Side-chain replacements in a nanobody against a CD2-associated protein-like target

The target, a CD2-associated protein-like sequence from Clupeocephala, possibly a single domain: MEVLVLLDFEATMSDELTVHVGDVVKNVSKGKEEGWLEGELRGKRGMFPSNFAKEVPVYLIGDSNREPRSMRKCKFPL

The starting binder, a 121-residue nanobody: EVQLVESGGGLVQPGGSLRLSCAASGRTDGTIYYGWFRQAPGKGRELVASIWIGEGSLYYPDSVEGRFTISRDNAKRMVYLQMNSLRAEDTAVYYCAALSYDESHGLEMYWGQGTQVTVSS

Modelled complex:
């Protein structure tokens, strides 16, 4: 899973990841705490708030701009 | 690999309108998202309009909802931001951004140079 960061977050603990608007965080999973994600950015891995980022829709990655076959089951985050 | 060039910024009075343009070039076939962001002095960069390619989902924050409209001309590779009912608080550098896949670098955000919008009080 990959996410697009839409709000800046400065790490406050050693296990946190500083992220800025426009960063794409890779290999994202749920963090150890509710409301946090964990991912990789520029060779560092750490936690950041889930509500500061939007999930990149999987069907839009890797294969040009074609429409997904089952649009009824795919929901964009608002 | 994606190049973005903004234009249309300038000085405008409160209540006025401006239309920003963003010319996209390079390898745009992997682009899945366009957004307009702004940065006011002493503040962080904030999203003011976006569109996800494919379903065409649009987003605007409450601060600009009803006043700003993002649109595209796909044939011309242009992205626009129509800004109406401008306020002093809208004064910022406005950036066009594209989220695009590239086989060498994966999914990345590409940014234009920015265009200044000044709303005089």
């Amino acid at each position: 899973m990959e996410v697009l960061v839409l709000l800046d977050f400065e790490a406050t603990m050693s296990d946190e990841l500083t992220v800025h608007v426009g960063d794409v965080v890779k290999n994202v999973s749920k963090g150890k705490e509710e409301g946090w994600l964990e991912g990789e950015l520029r060779g560092k891995r750490g936690m950041f708030p889930s509500n500061f980022a939007k999930e990149v829709p999987v069907y839009l990655i890797g294969d040009s701009n074609r429409e997904p076959r089952s649009m009824r089951k795919c929901k964009f985050p608002l | 690999e994606v190049q973005l060039v903004e234009s249309g910024g300038g000085l405008v009075q409160p209540g006025g309108s401006l239309r920003l343009s963003c010319a996209a070039s390079g390898r745009t076939d992997g682009t899945i998202y366009y957004g307009w962001f702004r940065q006011a002095p002493g503040k962080g960069r904030e999203l003011v309009a976006s569109i996800w390619i494919g379903e065409g989902s649009l987003y605007y924050p409450d601060s600009v909802e009803g006043r700003f409209t993002i649109s595209r001309d796909n044939a011309k590779r242009m992205v626009y931001l129509q800004m109406n009912s401008l306020r002093a608080e809208d004064t910022a550098v406005y950036y066009c951004a594209a989220l695009s896949y590239d086989e060498s670098h994966g999914l990345e955000m590409y940014w234009g140079q920015g265009t200044q919008v000044t709303v005089s009080s």

Residues are numbered sequentially along each chain, not by an antibody scheme. Nothing here is measured: all structures and effects on binding come from computer prediction.

The starting binder covers a largely nonpolar site, which includes the target's strand residues L4, G22 and V24 and its loop residues L6, V21, V56, P57 and Y59. All three binding loops (CDR1, CDR2 and CDR3) take part, along with some framework. Each mutant is built from and compared with the reference, meaning the best design so far.

1. The first mutant combines I32->P in CDR1, Y59->I in CDR2 and L107->I in CDR3. Binder I32 rests on target L60, and binder Y59 on target L78. Binder L107 touches target V24 and V56 and makes a backbone hydrogen bond to target K26. In the model, these replacements render the binder stickier, and the mutant becomes the reference. The pose shifts: P32 grazes target V56 and P57, I59 meets target K54, and I107 trades target V24 for E2. Binder E55 leaves target Y59, while binder E108 gains a salt bridge to target K26. The new seating may explain the gain, but no single replacement can be credited.

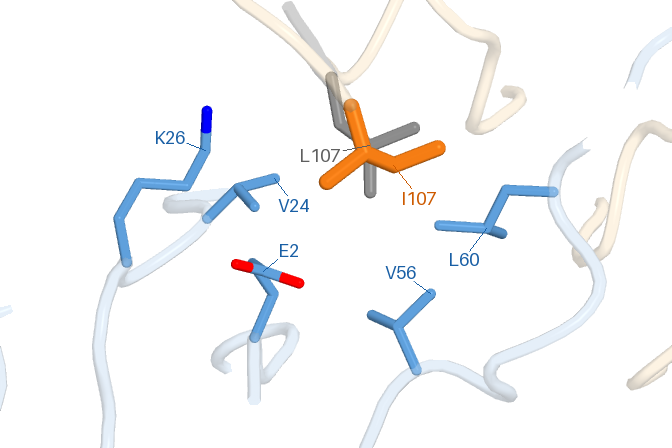
L107->I near target E2, V24, K26 and V56, with the old side chain gray, the new one orange and target residues blue. In every panel, a dashed line is a polar contact in that particular model; a bond that most other predictions lack is treated as absent in the text.

2. Next come G30->S in CDR1 and L99->P in CDR3. Binder G30 only brushes target Y59, whereas L99 sits against target L4 and V56. This form is predicted to perform far worse than the reference. S30 still brushes the tyrosine, but P99 holds no lasting contact. Proline has less reach than leucine and constrains the backbone, so it probably leaves this nonpolar patch uncovered.

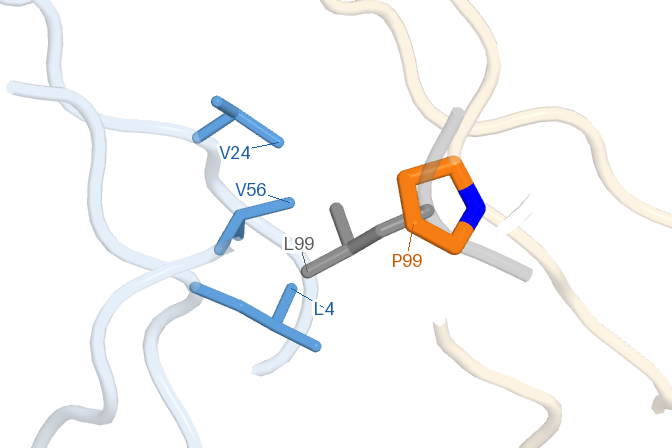
L99->P with target L4, V24 and V56.

3. This mutant carries E55->K and S57->A in CDR2, plus L99->S. Binder E55 forms a salt bridge with target K54, S57 skims that same lysine, and L99 covers target L4 and V56. The computed verdict is that the set hurts binding badly. No reliable pose emerges, so there are no new contacts to read. Plausible causes are a positive charge facing a lysine and a small polar residue replacing a hydrophobic one.

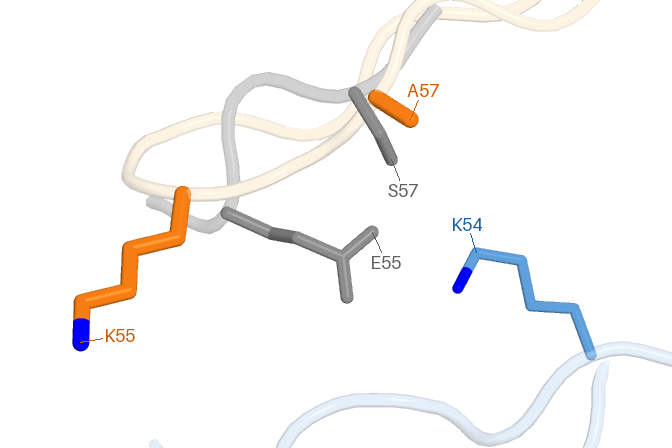
E55->K and S57->A beside target K54, with the mutant laid onto the reference pose.

4. Here D29->E and P32->W in CDR1 join W52->R in CDR2. Binder D29 has no stable partner, P32 lightly touches target V56 and P57, and W52 spans target L4, K54, V56 and P57. This sequence is predicted to bind much more loosely, and the model cannot place it with confidence. Arginine likely substitutes poorly for a broad ring on a nonpolar surface, and tryptophan may crowd position 32.

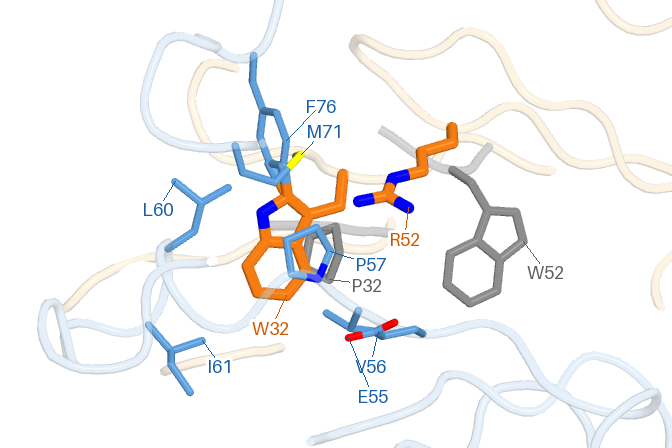
W52->R and P32->W with target residues including V56, P57 and L60.

5. The replacements P32->I and I59->Y restore two starting residues, alongside W52->F. In the reference, P32 grazes target V56 and P57, I59 leans on target K54, and W52 bridges target L4, K54, V56 and P57. The combination severely compromises predicted affinity. In a shifted pose, I32 returns to target L60, binder Y59 meets target P77, and F52 keeps only target P57. Binder L99 also loses target L4, suggesting that the nonpolar core has loosened.

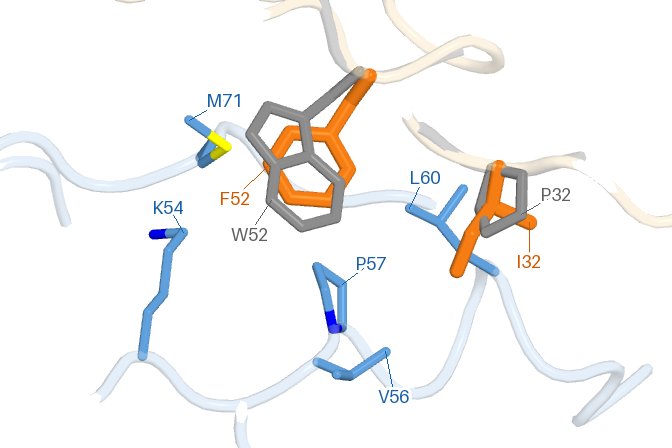
W52->F and P32->I near target K54, V56, P57 and L60, with the old binder laid onto the new pose.

6. W52->F now accompanies I107->L and M109->L in CDR3. Besides the broad footprint of W52, this involves I107, which touches target E2, K26 and V56, and M109, which lies on target L4. The model expects binding to fall. F52 retains only target K54 and L107 loses target E2, although L109 adds target G22. Even conservative replacements change shape, and the smaller ring probably covers too little surface.

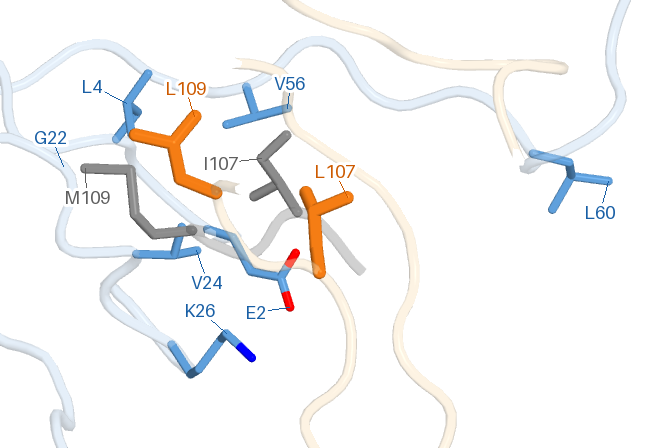
I107->L and M109->L with target E2, L4, G22, K26 and V56.

7. This mutant pairs Y33->F in CDR1 with G54->I in CDR2. Binder Y33 contacts target L4, while G54 has no consistent partner. The pair makes the modelled binder stickier, and both replacements enter the reference. F33 stays on target L4, and I54 reaches target P57. Binder P32 also settles onto that proline, though framework L47 leaves target L6. Added nonpolar coverage is a likely benefit, but shedding the tyrosine hydroxyl could contribute too.

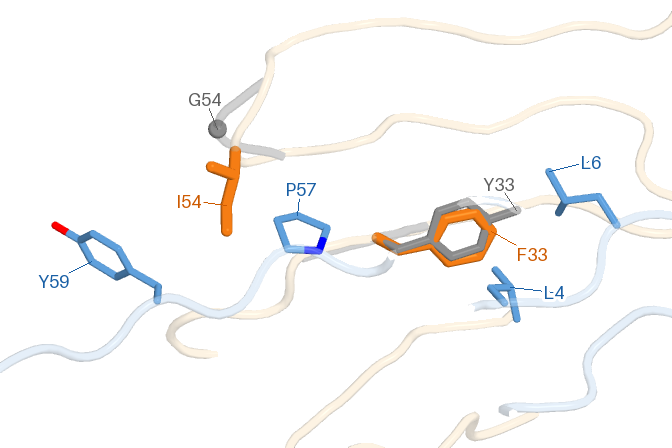
G54->I and Y33->F with target L4, L6, P57 and Y59.

8. W52->F and I107->L are tested on this reference, where W52 touches target L4, K54 and P57, and I107 touches target E2, K26 and V56. The resulting form performs worse in the prediction. F52 loses target P57, and L107 exchanges target E2 for V24. As the pose moves, binder P32 also leaves target P57 and the salt bridge from binder E108 to target K26 breaks. Small shape changes apparently disturb neighbouring contacts as well.

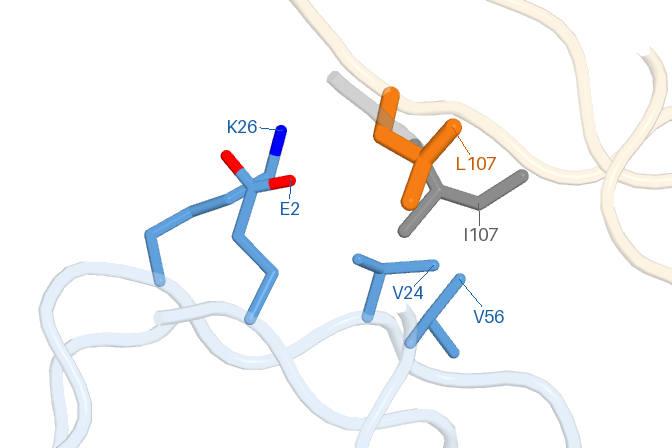
I107->L among target E2, V24, K26 and V56.

9. F33->Y is combined with L99->K and Y101->F in CDR3. Binder F33 rests on target L4, L99 rests on target L4 and V56, and Y101 hydrogen-bonds to the backbone of target P57. The model suggests that these changes greatly hurt binding, and it finds no convincing pose. Lysine would bring a charge into a hydrophobic patch, and phenylalanine lacks the hydroxyl for that hydrogen bond. Either could be responsible.

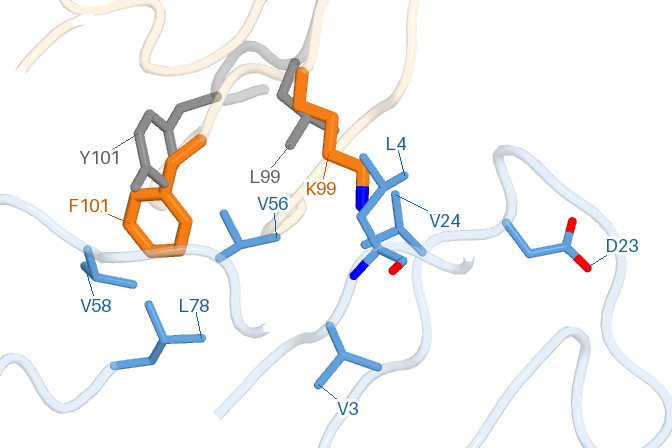
L99->K and Y101->F near target L4, V24, V56 and V58, with the mutant laid onto the reference pose.

10. The next pair is P32->Y and W52->K. Both old residues touch target P57, with P32 also on target V56 and W52 on target L4 and K54. The sequence is expected to bind far more loosely. The binder shifts, putting Y32 on target L60 and K52 along target Y59, L60 and G62, with a hydrogen bond to the Y59 backbone. Binder I54 loses target P57, and binder E55 and I59 lose target K54. The new contacts apparently cannot compensate.

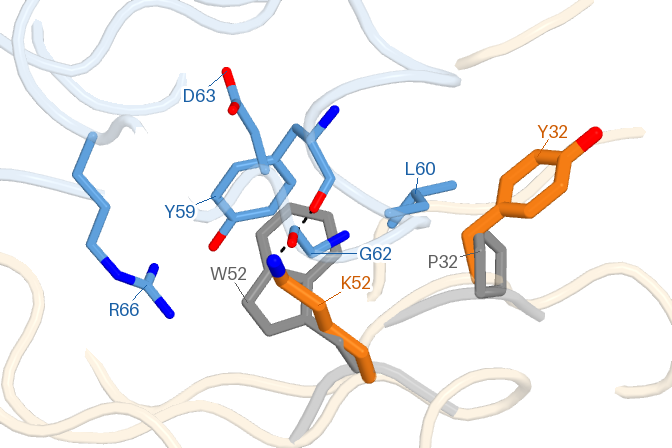
W52->K and P32->Y near target Y59, L60 and G62, with the old binder laid onto the new pose.

11. This mutant has P32->A, Y101->M and I107->M. Binder P32 covers target V56 and P57, Y101 bonds to the target P57 backbone, and I107 meets target E2, K26 and V56. The set compromises computed affinity. M107 preserves the isoleucine's contacts, but A32 and M101 both disengage. The loss therefore seems more likely to arise around target P57.

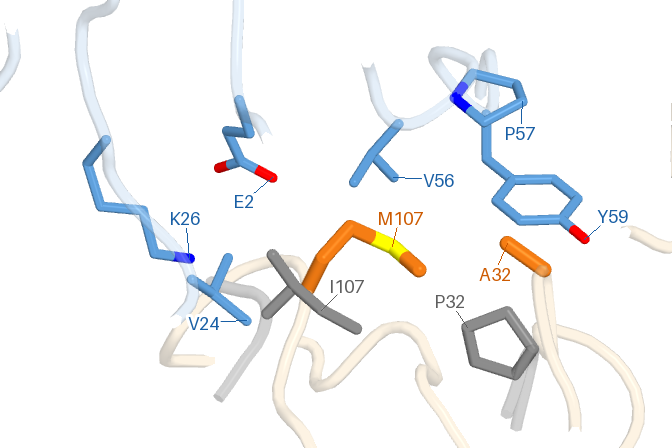
I107->M and P32->A with target E2, K26, V56 and P57.

12. P32->V and W52->E alter two residues that flank target P57, the tryptophan also reaching target L4 and K54. The model expects binding to fall sharply. In the altered pose both new side chains barely reach the target, binder I54 leaves target P57, and binder E55 loses its salt bridge. Despite the nearby target lysine, an acid seems unable to replace the ring's packing.

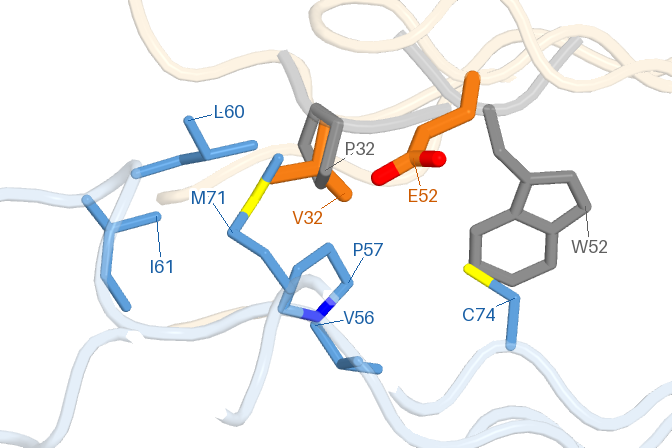
W52->E and P32->V near target V56, P57 and L60, with the old binder laid onto the new pose.

13. Three CDR3 replacements come together: Y101->M, I107->Y and E108->Y. Binder Y101 bonds to the target P57 backbone, I107 contacts target E2, K26 and V56, and E108 pairs with the charge of target K26. Predicted stickiness drops steeply. Y107 stays on target V56 and makes backbone hydrogen bonds to target E2 and K26, but M101 and Y108 find no lasting partners. Losing two polar anchors probably outweighs the extra bond.

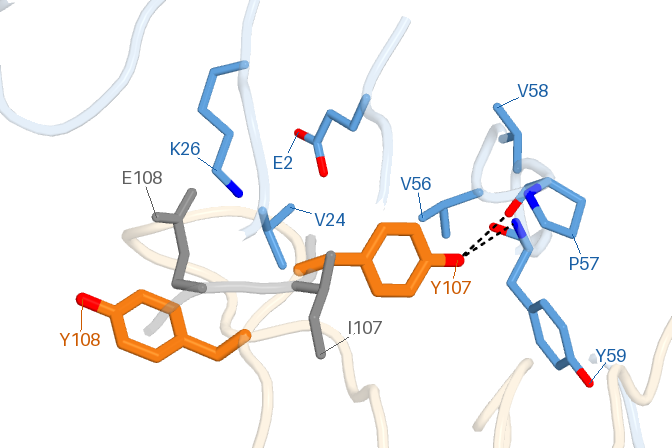
I107->Y and E108->Y with target E2, V24, K26 and V56.

14. Here F33->Y joins Y101->V and E108->M. The old residues supply packing on target L4, a hydrogen bond to target P57 and a salt bridge to target K26, respectively. This form is modelled as performing worse than the reference. Y33 keeps target L4, while V101 makes no steady contact and M108 merely skims target V24. Neither nonpolar side chain can reproduce the polar interaction it displaces, which may account for the decline.

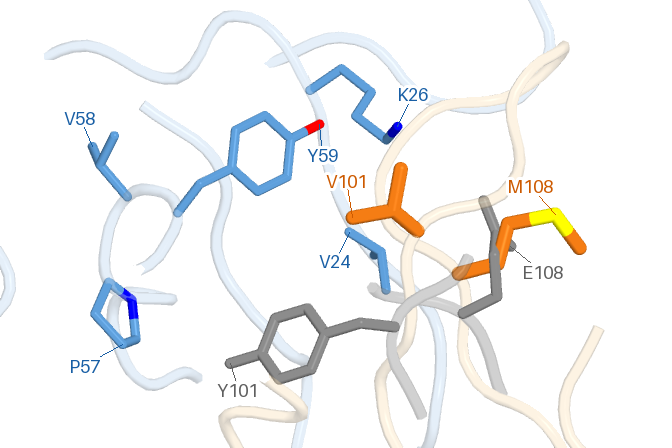
Y101->V and E108->M with target V24, K26, P57 and Y59.

15. L99->P is paired with Y101->K. Binder L99 lies on target L4 and V56, and Y101 bonds to the target P57 backbone. In the prediction, the pair appears very harmful to binding. P99 only grazes target V56, and K101 has no stable partner. CDR3 thus gives up both nonpolar packing and a hydrogen bond, the likely cost.

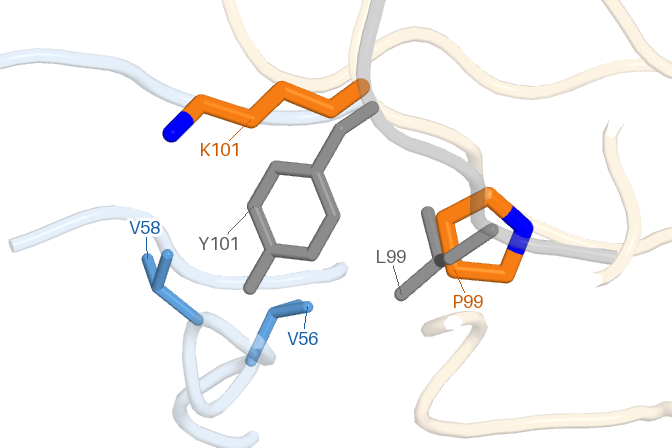
L99->P and Y101->K near target V56 and V58, with the old binder laid onto the new pose.

16. This mutant carries I54->L, L99->W and M109->F. Binder I54 touches target P57, L99 and M109 share target L4, and L99 also reaches target V56. It is predicted to bind much more loosely, with no dependable pose. All three positions remain hydrophobic, so shape is the suspect: two rigid rings may not fit around target L4.

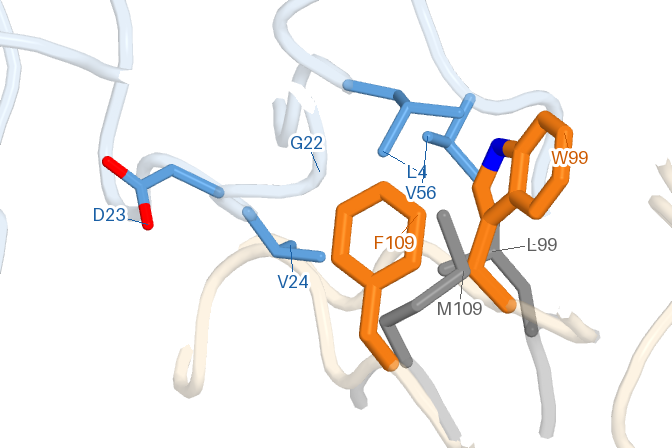
M109->F and L99->W near target L4, G22, V24 and V56, with the mutant laid onto the reference pose.

17. P32->A and E108->G change the residue on target V56 and P57 and the one salt-bridged to target K26. Together they heavily compromise modelled affinity. Neither new residue keeps a contact, the pose moves, and binder H105 loses its backbone hydrogen bond to target K26. Trimming these side chains probably weakens two separate attachments, and may make both loops more flexible.

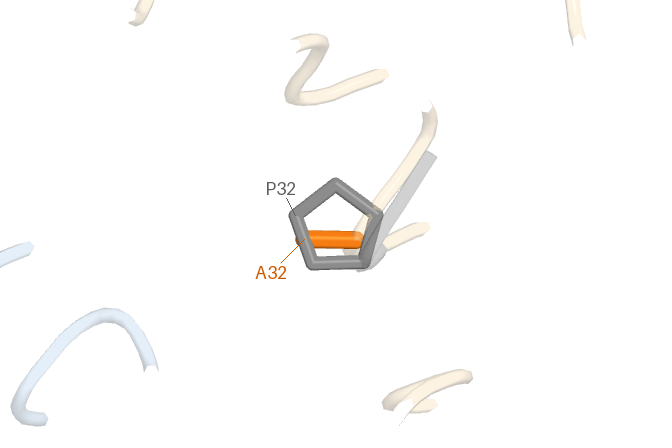
P32->A, with the old binder laid onto the new pose and no target residue close enough to draw.

18. E55->Q and S57->E in CDR2 come with E103->S in CDR3. Binder E55 holds the salt bridge to target K54, while S57 and E103 have no regular partners. The model expects binding to rise, and this mutant becomes the reference. E57 takes over the salt bridge and touches target C74, Q55 rests on target P57, and S103 remains uninvolved. Binder framework R72 gains a salt bridge to target E67. Relocating the acid may preserve the charge pair while allowing more packing, though the three effects cannot be separated.

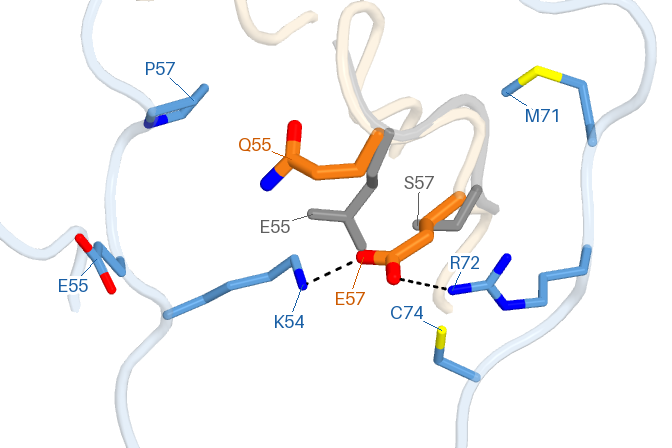
S57->E and E55->Q with target K54, P57 and C74, with the old binder laid onto the new pose.

The best design overall is mutant 18, which also carries the replacements of mutants 1 and 7. It is predicted to bind far better than the starting nanobody, through a confidently modelled interface.

Its sequence is: EVQLVESGGGLVQPGGSLRLSCAASGRTDGTPFYGWFRQAPGKGRELVASIWIIQGELIYPDSVEGRFTISRDNAKRMVYLQMNSLRAEDTAVYYCAALSYDSSHGIEMYWGQGTQVTVSS

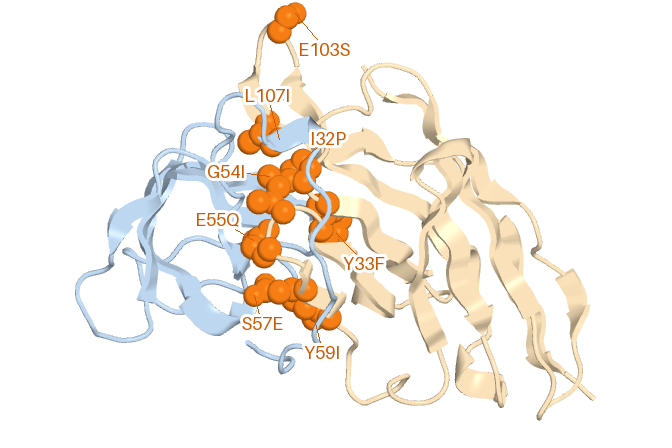
The whole final complex, with the target pale blue, the binder pale orange and side chains that differ from the start as orange spheres.

For this target, the predictions favor a closely fitted nonpolar core. Binder F33, W52, L99 and M109 cover target L4, binder L99 and I107 cover target V56, and binder P32, W52 and I54 surround target P57. Position 52 seems to need tryptophan's large ring, position 99 a medium aliphatic chain, and position 32 a compact proline. Position 107 does well with isoleucine, although its backbone bond to target K26 survives other side chains.

Around that core, the predictions favor an acid for each of two target lysines: binder E108 for K26, and binder E57 for K54. They also favor keeping binder Y101, which bonds to target P57 in earlier models and rests on target Y59 in the final one. There, binder residues 56 to 61 also lie along the target's M71 to F76 stretch, held partly by backbone hydrogen bonds.

The predictions disfavor charged residues or a smaller ring at binder position 52; proline, serine, lysine or tryptophan at 99; and removal of the tyrosine at 101 or the acid at 108. Because every mutant combines replacements, these preferences are inferred from recurring patterns rather than isolated tests.